Designing a minibinder for an ArsR/SmtB family transcription factor

How does a small helical protein grip a surface that is largely polar? This site, on an ArsR/SmtB family transcription factor from Ezakiella, spans a serine-rich helix and neighboring strands, with nonpolar patches scattered among basic side chains. A binder has to cover those patches while accommodating the charges and hydroxyl groups around them.

The target sequence: MEEKYIFNEDTVYDFVEMLKALADSSRLKIIHALMDGTLCVSDISEKTGLGQSLVSHHLSILRAVRAVKPRREGKNIFYTIDDDHVKDIFVKGMNHVSHK

The starting binder, 94 residues long: DLIEELEEATKILMEELEKVDPDDEEGLEELAFIVMDFFKVLANELKEAKENGDEESAEKIREMYENLYKKAKEKVKSEELDEMFDEFYEEYIQ

Computed backbone of the complex, before any changes:
């Protein structure tokens, strides 16, 4: 059975905004760091080599398009990729540019 | 340059706070969490600037924190943000 999607002005706008948010090397590095699970800002910073201030503002951009989701656990805040569709877009995009 | 990175991060967070739909309660809460993480960064950098005697940087960091707090307070009612600001003020002045 064919997978359905909604195509209208609102979904097109939202998809464009998501693609704009992913069109940044630092934000792709953050997505890559989160592919294996949940991380706090300091762990993302360590894995990506980005300063924590840069990580924080990039996370806000990614959250706005629902690419990542913050969750508070006790006194700490953790980040994950919002859902498997975001992971699939990342993986398929990277595979497309990596294969000849 | 660290101060330029902090200024850029502050500017982006201010812009995201301004853009968020006021009826999107989940989005506001999520953004507040990210802002709270960033407050910890600013507080640590302020402490280091003061320890190094870098009063120009310390003043800029204080201003970033206060501006971001005021913007976040306009958008989100959070006792935790208020607590973080009080702790920042105590460390900064007192």
């Amino acid at each position: 059975m064919e997978e359905k999607y909604i195509f209208n002005e609102d979904t097109v706008y939202d998809f464009v905004e998501m693609l704009k948010a992913l069109a940044d090397s630092s934000r792709l590095k953050i997505i890559h760091a989160l592919m294996d699970g949940t991380l706090c800002v300091s762990d993302i910073s360590e894995k990506t080599g980005l300063g924590q201030s840069l990580v924080s503002h990039h996370l806000s951009i990614l959250r706005a398009v629902r690419a990542v989701k913050p969750r508070r656990e006790g006194k700490n805040i953790f980040y994950t990729i919002d859902d498997d569709h975001v992971k699939d877009i990342f993986v398929k995009g990277m595979n497309h540019v990596s294969h000849k | 340059d660290l101060i330029e990175e902090l200024e850029e991060a502050t500017k982006i967070l201010m812009e995201e706070l301004e853009k968020v739909d006021p009826d999107d309660e989940e989005g506001l809460e999520e953004l507040a969490f990210i802002v709270m993480d960033f407050f910890k960064v600013l507080a640590n950098e302020l402490k280091e600037a003061k320890e190094n005697g870098d009063e120009e940087s310390a003043e800029k960091i204080r201003e970033m924190y206060e501006n971001l707090y005021k913007k976040a307070k306009e958008k989100v009612k959070s006792e935790e943000l208020d607590e973080m600001f009080d702790e920042f003020y105590e460390e900064y002045i007192q």

Every structure and outcome here is a model's prediction, and none comes from an experiment. The binder's first helix lies along the target helix around H57, while its second reaches across to target R63, I77 and Y79. Each design changes the reference, meaning the best binder so far.

1. We begin with E5S/E16S/F33L/F38T. Binder E5 rests on target L54, E16 grazes S60, I61 and A64, F33 lies against P70, R72 and I77, and F38 covers S53 and S56. Predicted binding is much weaker, so we keep the starting binder. L33 retains the phenylalanine's partners, but T38 only brushes target S56, and S5 shifts to H57. Losing the ring at 38 may leave the target helix poorly covered, though four simultaneous changes obscure the cause.

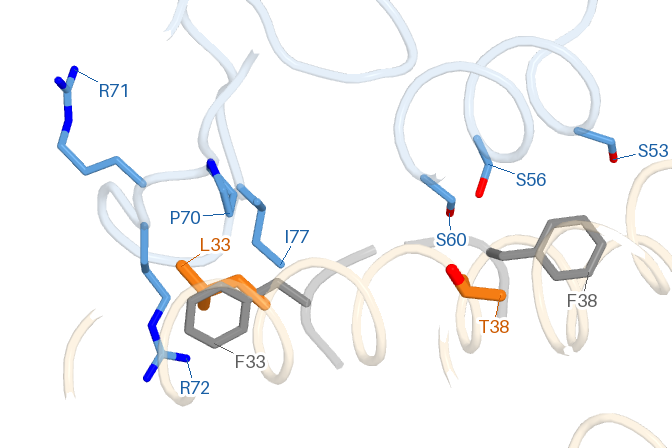
F33L/F38T near target S53, S56, P70, R72 and I77, with old side chains in gray, new ones in orange and target residues in blue. The close-ups each come from a single predicted structure, whose polar contacts are dashed; the text counts only contacts that most of the models share.

2. Next comes D37L/K40E. Binder D37 touches target V41 and I77 and hydrogen-bonds to Y79, while K40 hydrogen-bonds to the backbone of K75. The design is predicted to bind more weakly and is set aside. It adopts a different pose, with L37 against target L19 and F90, and E40 against V97. Neither new side chain can make the original hydrogen bond, which plausibly explains the move.

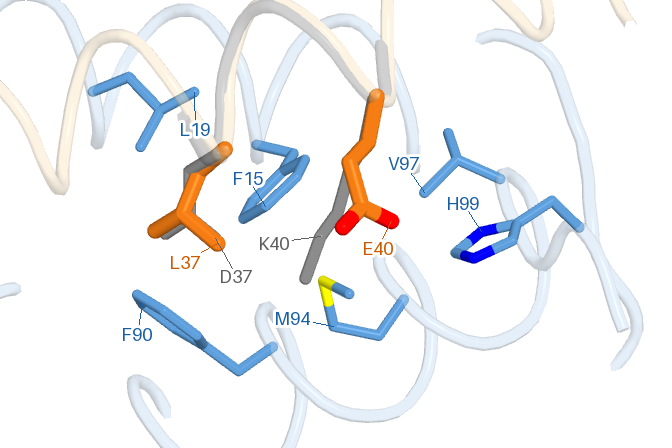
D37L/K40E near target L19, F90 and V97, with the old binder overlaid on the new pose.

3. In E8Q/D37K, we change binder E8, which lies against target H57, together with D37, the partner of Y79. Predicted binding falls sharply, and the reference stays. No reliable pose emerges, so there are no new contacts to read. Lysine cannot accept a hydrogen bond and brings positive charge to a basic site, but the change at 8 may also contribute.

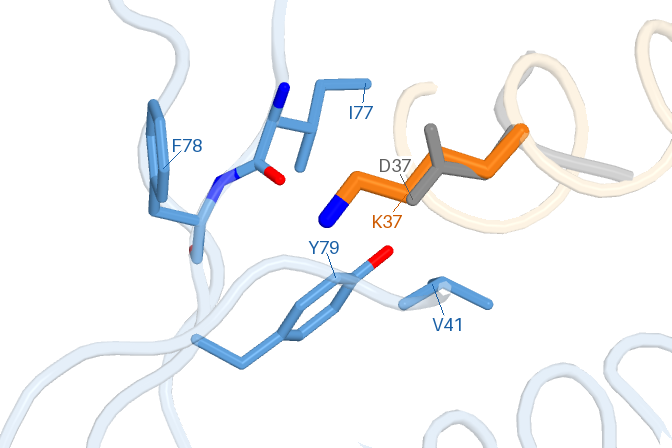
D37K near target V41, I77 and Y79, with the variant overlaid on the earlier design's pose.

4. Now consider I34W/D37F. Binder I34 nestles among target L59, S60, R63 and Y79, the tyrosine that D37 also engages. This gives far weaker predicted binding, and we drop it. The model cannot place the binder with confidence. Two large rings may crowd this space, and phenylalanine also gives up the hydrogen bond.

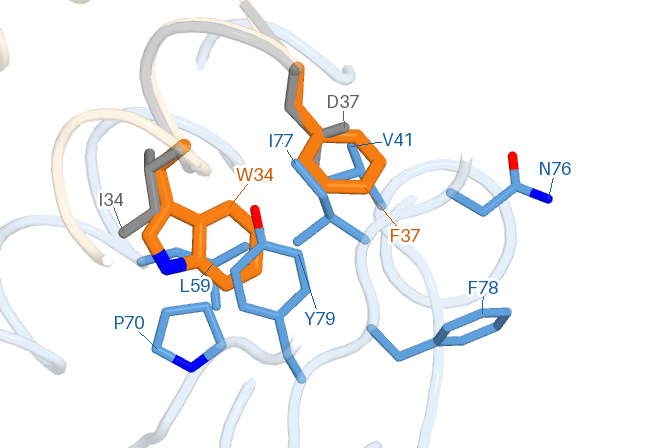
I34W/D37F near target V41, L59, I77 and Y79, with the variant superposed on the earlier design's pose.

5. E8D/M36R alters binder E8, against target H57, and M36, which just reaches I77. Again the prediction is for much weaker binding, leaving the reference in place. The pose is uncertain. Aspartate may be too short to lie against H57, or arginine may be unwelcome near target K75; we cannot separate the two.

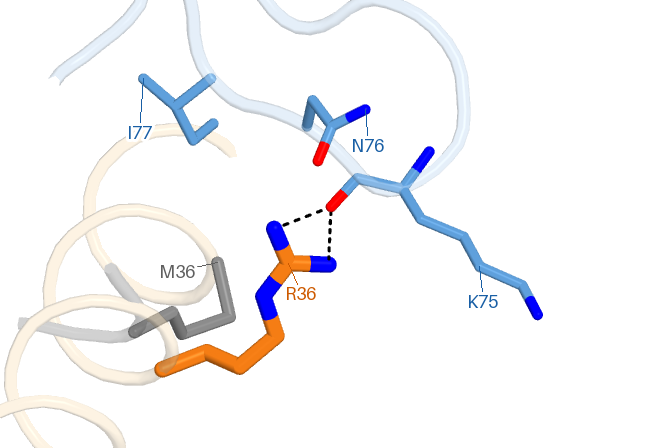
M36R beside target K75, N76 and I77.

6. Our next design is E5K/E26Q/M36N/F38V. Binder E5 touches target L54, E26 forms a salt bridge with K69, M36 skims I77, and F38 covers S53 and S56. Predicted binding weakens, so none of these is kept. K5 now meets target H57 through packing and a backbone hydrogen bond, but Q26 and N36 have no lasting partners, and V38 only grazes S60. As in design 1, positions 5 and 38 change together, and the smaller residue at 38 may cost useful packing.

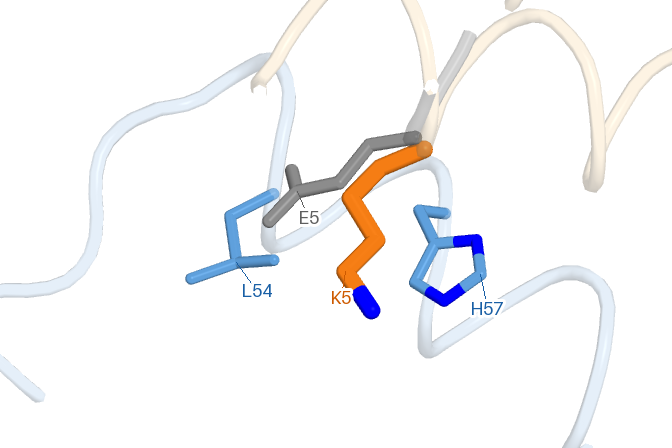
E5K near target L54 and H57, with the old binder overlaid on the new pose.

7. With E30R/F33L, we change binder E30, which packs against target R63 and P70 and pairs with the charges of R63 and K69, and F33, on P70, R72 and I77. Weaker binding is predicted, and the reference holds. L33 keeps the same partners. R30 finds a salt bridge with target D82 but sits close to the positive K69, which also loses its bridge to binder E26. The charge reversal is the likelier cause.

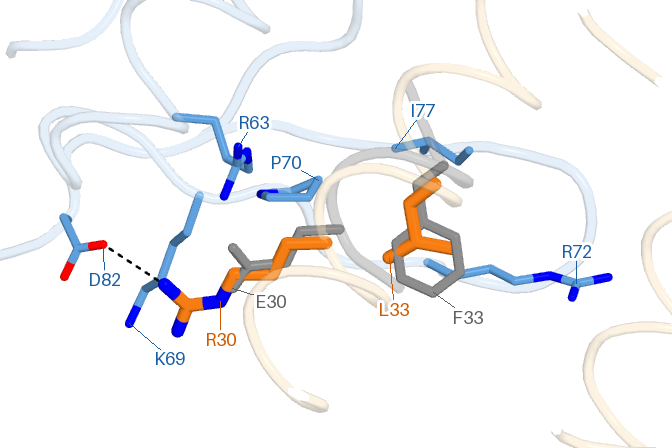
E30R/F33L among target R63, K69, P70, R72, I77 and D82.

8. We turn to L13F/V41I. Binder L13 only just reaches target S56 and S60, and binder V41 is similarly marginal at Q52 and S53. Predicted binding is stronger, and this design becomes the reference. F13 lies against target S56, H57 and S60, while I41 settles on Q52. The larger side chains probably fill gaps along the target helix, outweighing a few contacts lost elsewhere, though neither change is tested alone.

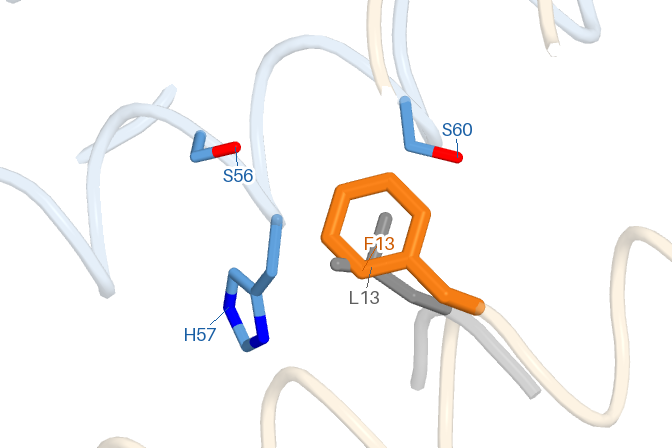
L13F beside target S56, H57 and S60.

9. E18D/A32G/M36Y/E45D changes four binder residues that have no persistent target contact in the current reference. The model predicts stronger binding, so all four are carried forward. Only Y36 gains a partner, target I77. Elsewhere, binder A9 and F38 regain target S53, and E80 meets R72. A ring covering the nonpolar I77 is an appealing explanation, but the other changes could help by adjusting how the helices sit.

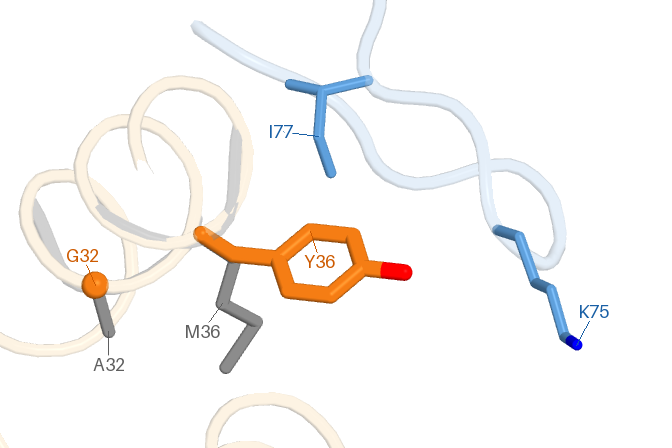
M36Y/A32G with target K75 and I77.

10. In D37A/E87D, binder D37 starts out touching target I77 and hydrogen-bonding to Y79, and E87, on the fourth helix, has a salt bridge with K75. Predicted binding is far weaker, and both changes are discarded. A37 still touches I77 but cannot bond to Y79, and the shorter D87 no longer holds K75. Either loss could matter, although every replacement for D37 so far has accompanied a decline.

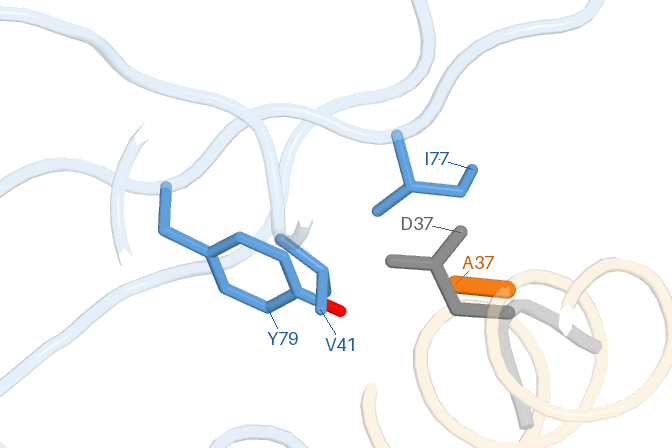
D37A near target V41, I77 and Y79.

11. Next is E30M/K40E. Binder E30 has its salt bridges with target R63 and K69, and K40 its hydrogen bond to the K75 backbone. The pair weakens predicted binding and is not retained. M30 preserves packing on R63 and P70 but has no charge to offer, E40 loses steady contact, and the bridge from binder E26 to K69 disappears. Packing alone apparently cannot replace these polar interactions.

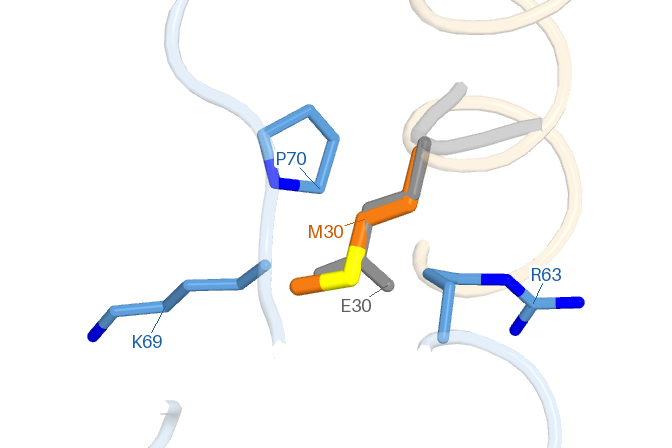
E30M beside target R63, K69 and P70.

12. E16Q/M64N changes binder E16, at the fringe of target S60 and A64, and M64, which has no steady target partner. Here predicted binding strengthens, giving us a new reference. Q16 rests against S60, while N64 remains out of contact. Binder E26 gains a salt bridge with target R66, and E30 loses its bridge to K69. A neutral amide may sit more comfortably against the serine, but an indirect effect of N64 remains possible.

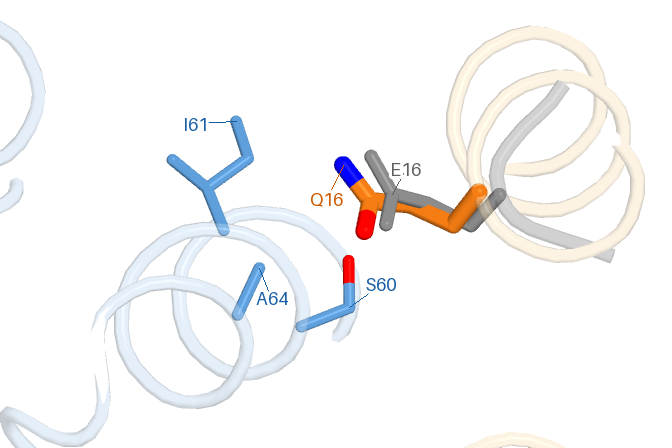
E16Q near target S60, I61 and A64.

13. We then try E4A/E90R, at two binder positions without regular target contact. Predicted binding is essentially unchanged, so the reference stands. Neither new residue engages the target. Binder E30 recovers its bridge to K69 as E26 loses its bridge to R66, suggesting that these pairings can trade at little cost.

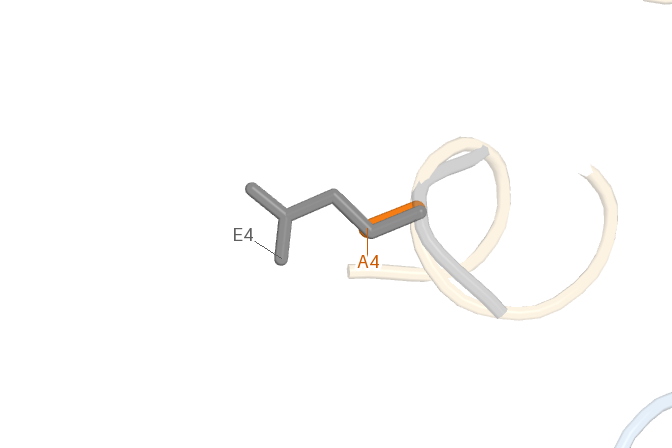
E4A, with no target residue close enough to be drawn.

14. F33L/V76I changes binder F33, on target P70, R72 and I77, and V76, a loop residue with no steady target contact. The prediction shows about the same binding, and we stay with the reference. L33 reaches all three partners, while I76 gains none. This patch seems to accept a nonpolar side chain without needing a ring.

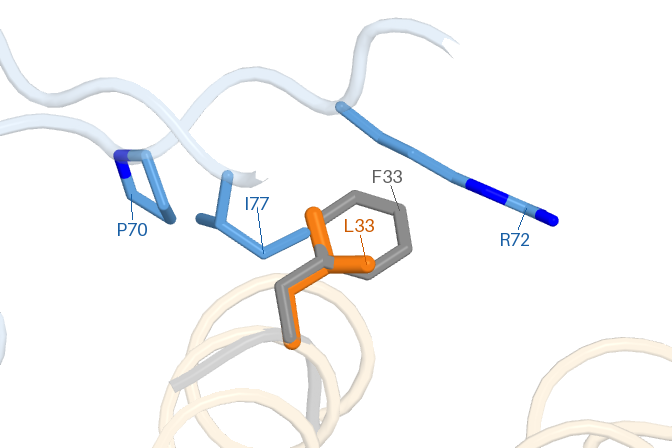
F33L against target P70, R72 and I77.

15. L6Q/F33L combines that same change at 33 with one at binder L6, which lightly touches target S53. Predicted binding holds level, and the reference is retained. Q6 stays marginal, and L33 again preserves the phenylalanine's contacts. This suggests that the companion changes drove the declines in designs 1 and 7.

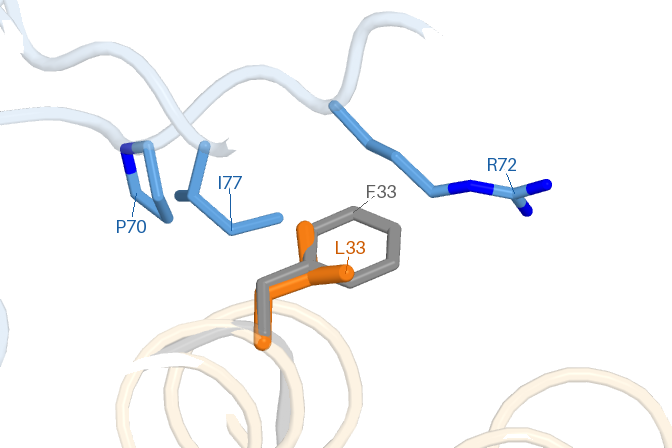
F33L with target P70, R72 and I77.

16. In F13M/E26Y, binder F13 begins against target S56, H57 and S60, and E26 bridges to R66 and K69. There is little difference in predicted binding, so the reference remains. M13 keeps only S56, and Y26 has no lasting partner. The contacts do not explain why these losses cost so little, and they caution us against calling either original residue essential.

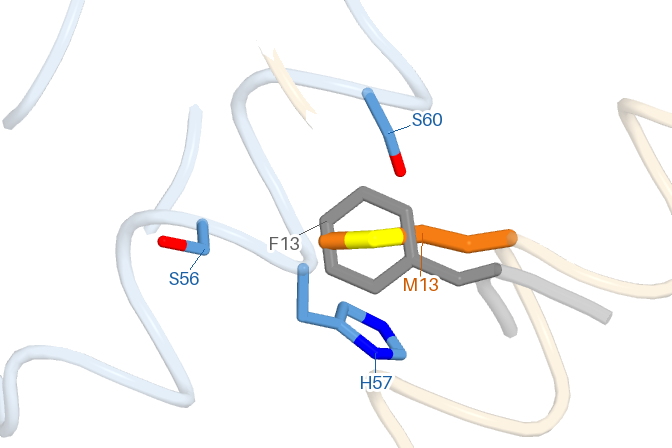
F13M beside target S56, H57 and S60.

The best overall is design 12, which carries L13F/E16Q/E18D/A32G/M36Y/V41I/E45D/M64N. Its interface is confidently modelled, and its predicted binding is much stronger than that of the starting binder.

Its sequence: DLIEELEEATKIFMEQLDKVDPDDEEGLEELGFIVYDFFKILANDLKEAKENGDEESAEKIRENYENLYKKAKEKVKSEELDEMFDEFYEEYIQ

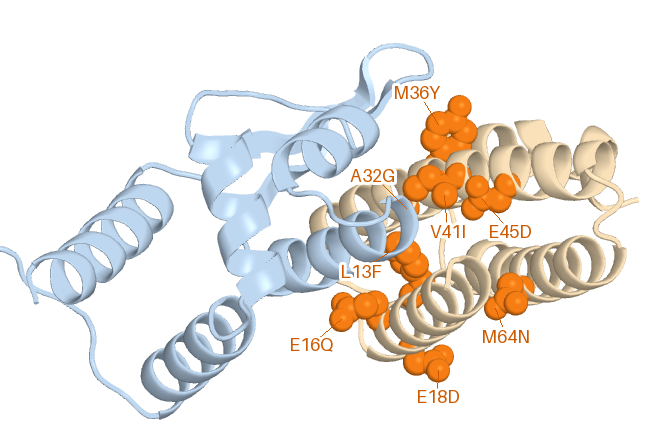
The whole final complex, with the target in pale blue, the binder in pale orange and side chains that differ from the start as orange spheres.

So what does this target want? Mostly from changes made in groups, we infer that the predictions favor nonpolar packing held in register by a few polar contacts. The best-supported of these are binder D37, accepting a hydrogen bond from target Y79, and an acid at 30, facing target R63. The favored designs also keep K40 for the target K75 backbone and E87 for its side chain.

Along the target helix, the predictions favor substantial nonpolar side chains at binder 13, 38 and 41, with glutamine at 16 and with E8, A9 and I12 retained around target H57. Toward the strands, they favor isoleucine at 34, tyrosine at 36 over target I77, and either phenylalanine or leucine at 33. Methionine at 13 and loss of the acid at 26 are tolerated together.

The changes to avoid, on these predictions, are replacing D37, neutralizing or reversing the charge at 30, and putting an acid at 40. Shrinking F38, altering E5 or E8, and placing tryptophan at 34 or arginine at 36 also accompany weaker predicted binding, though their individual effects remain unresolved.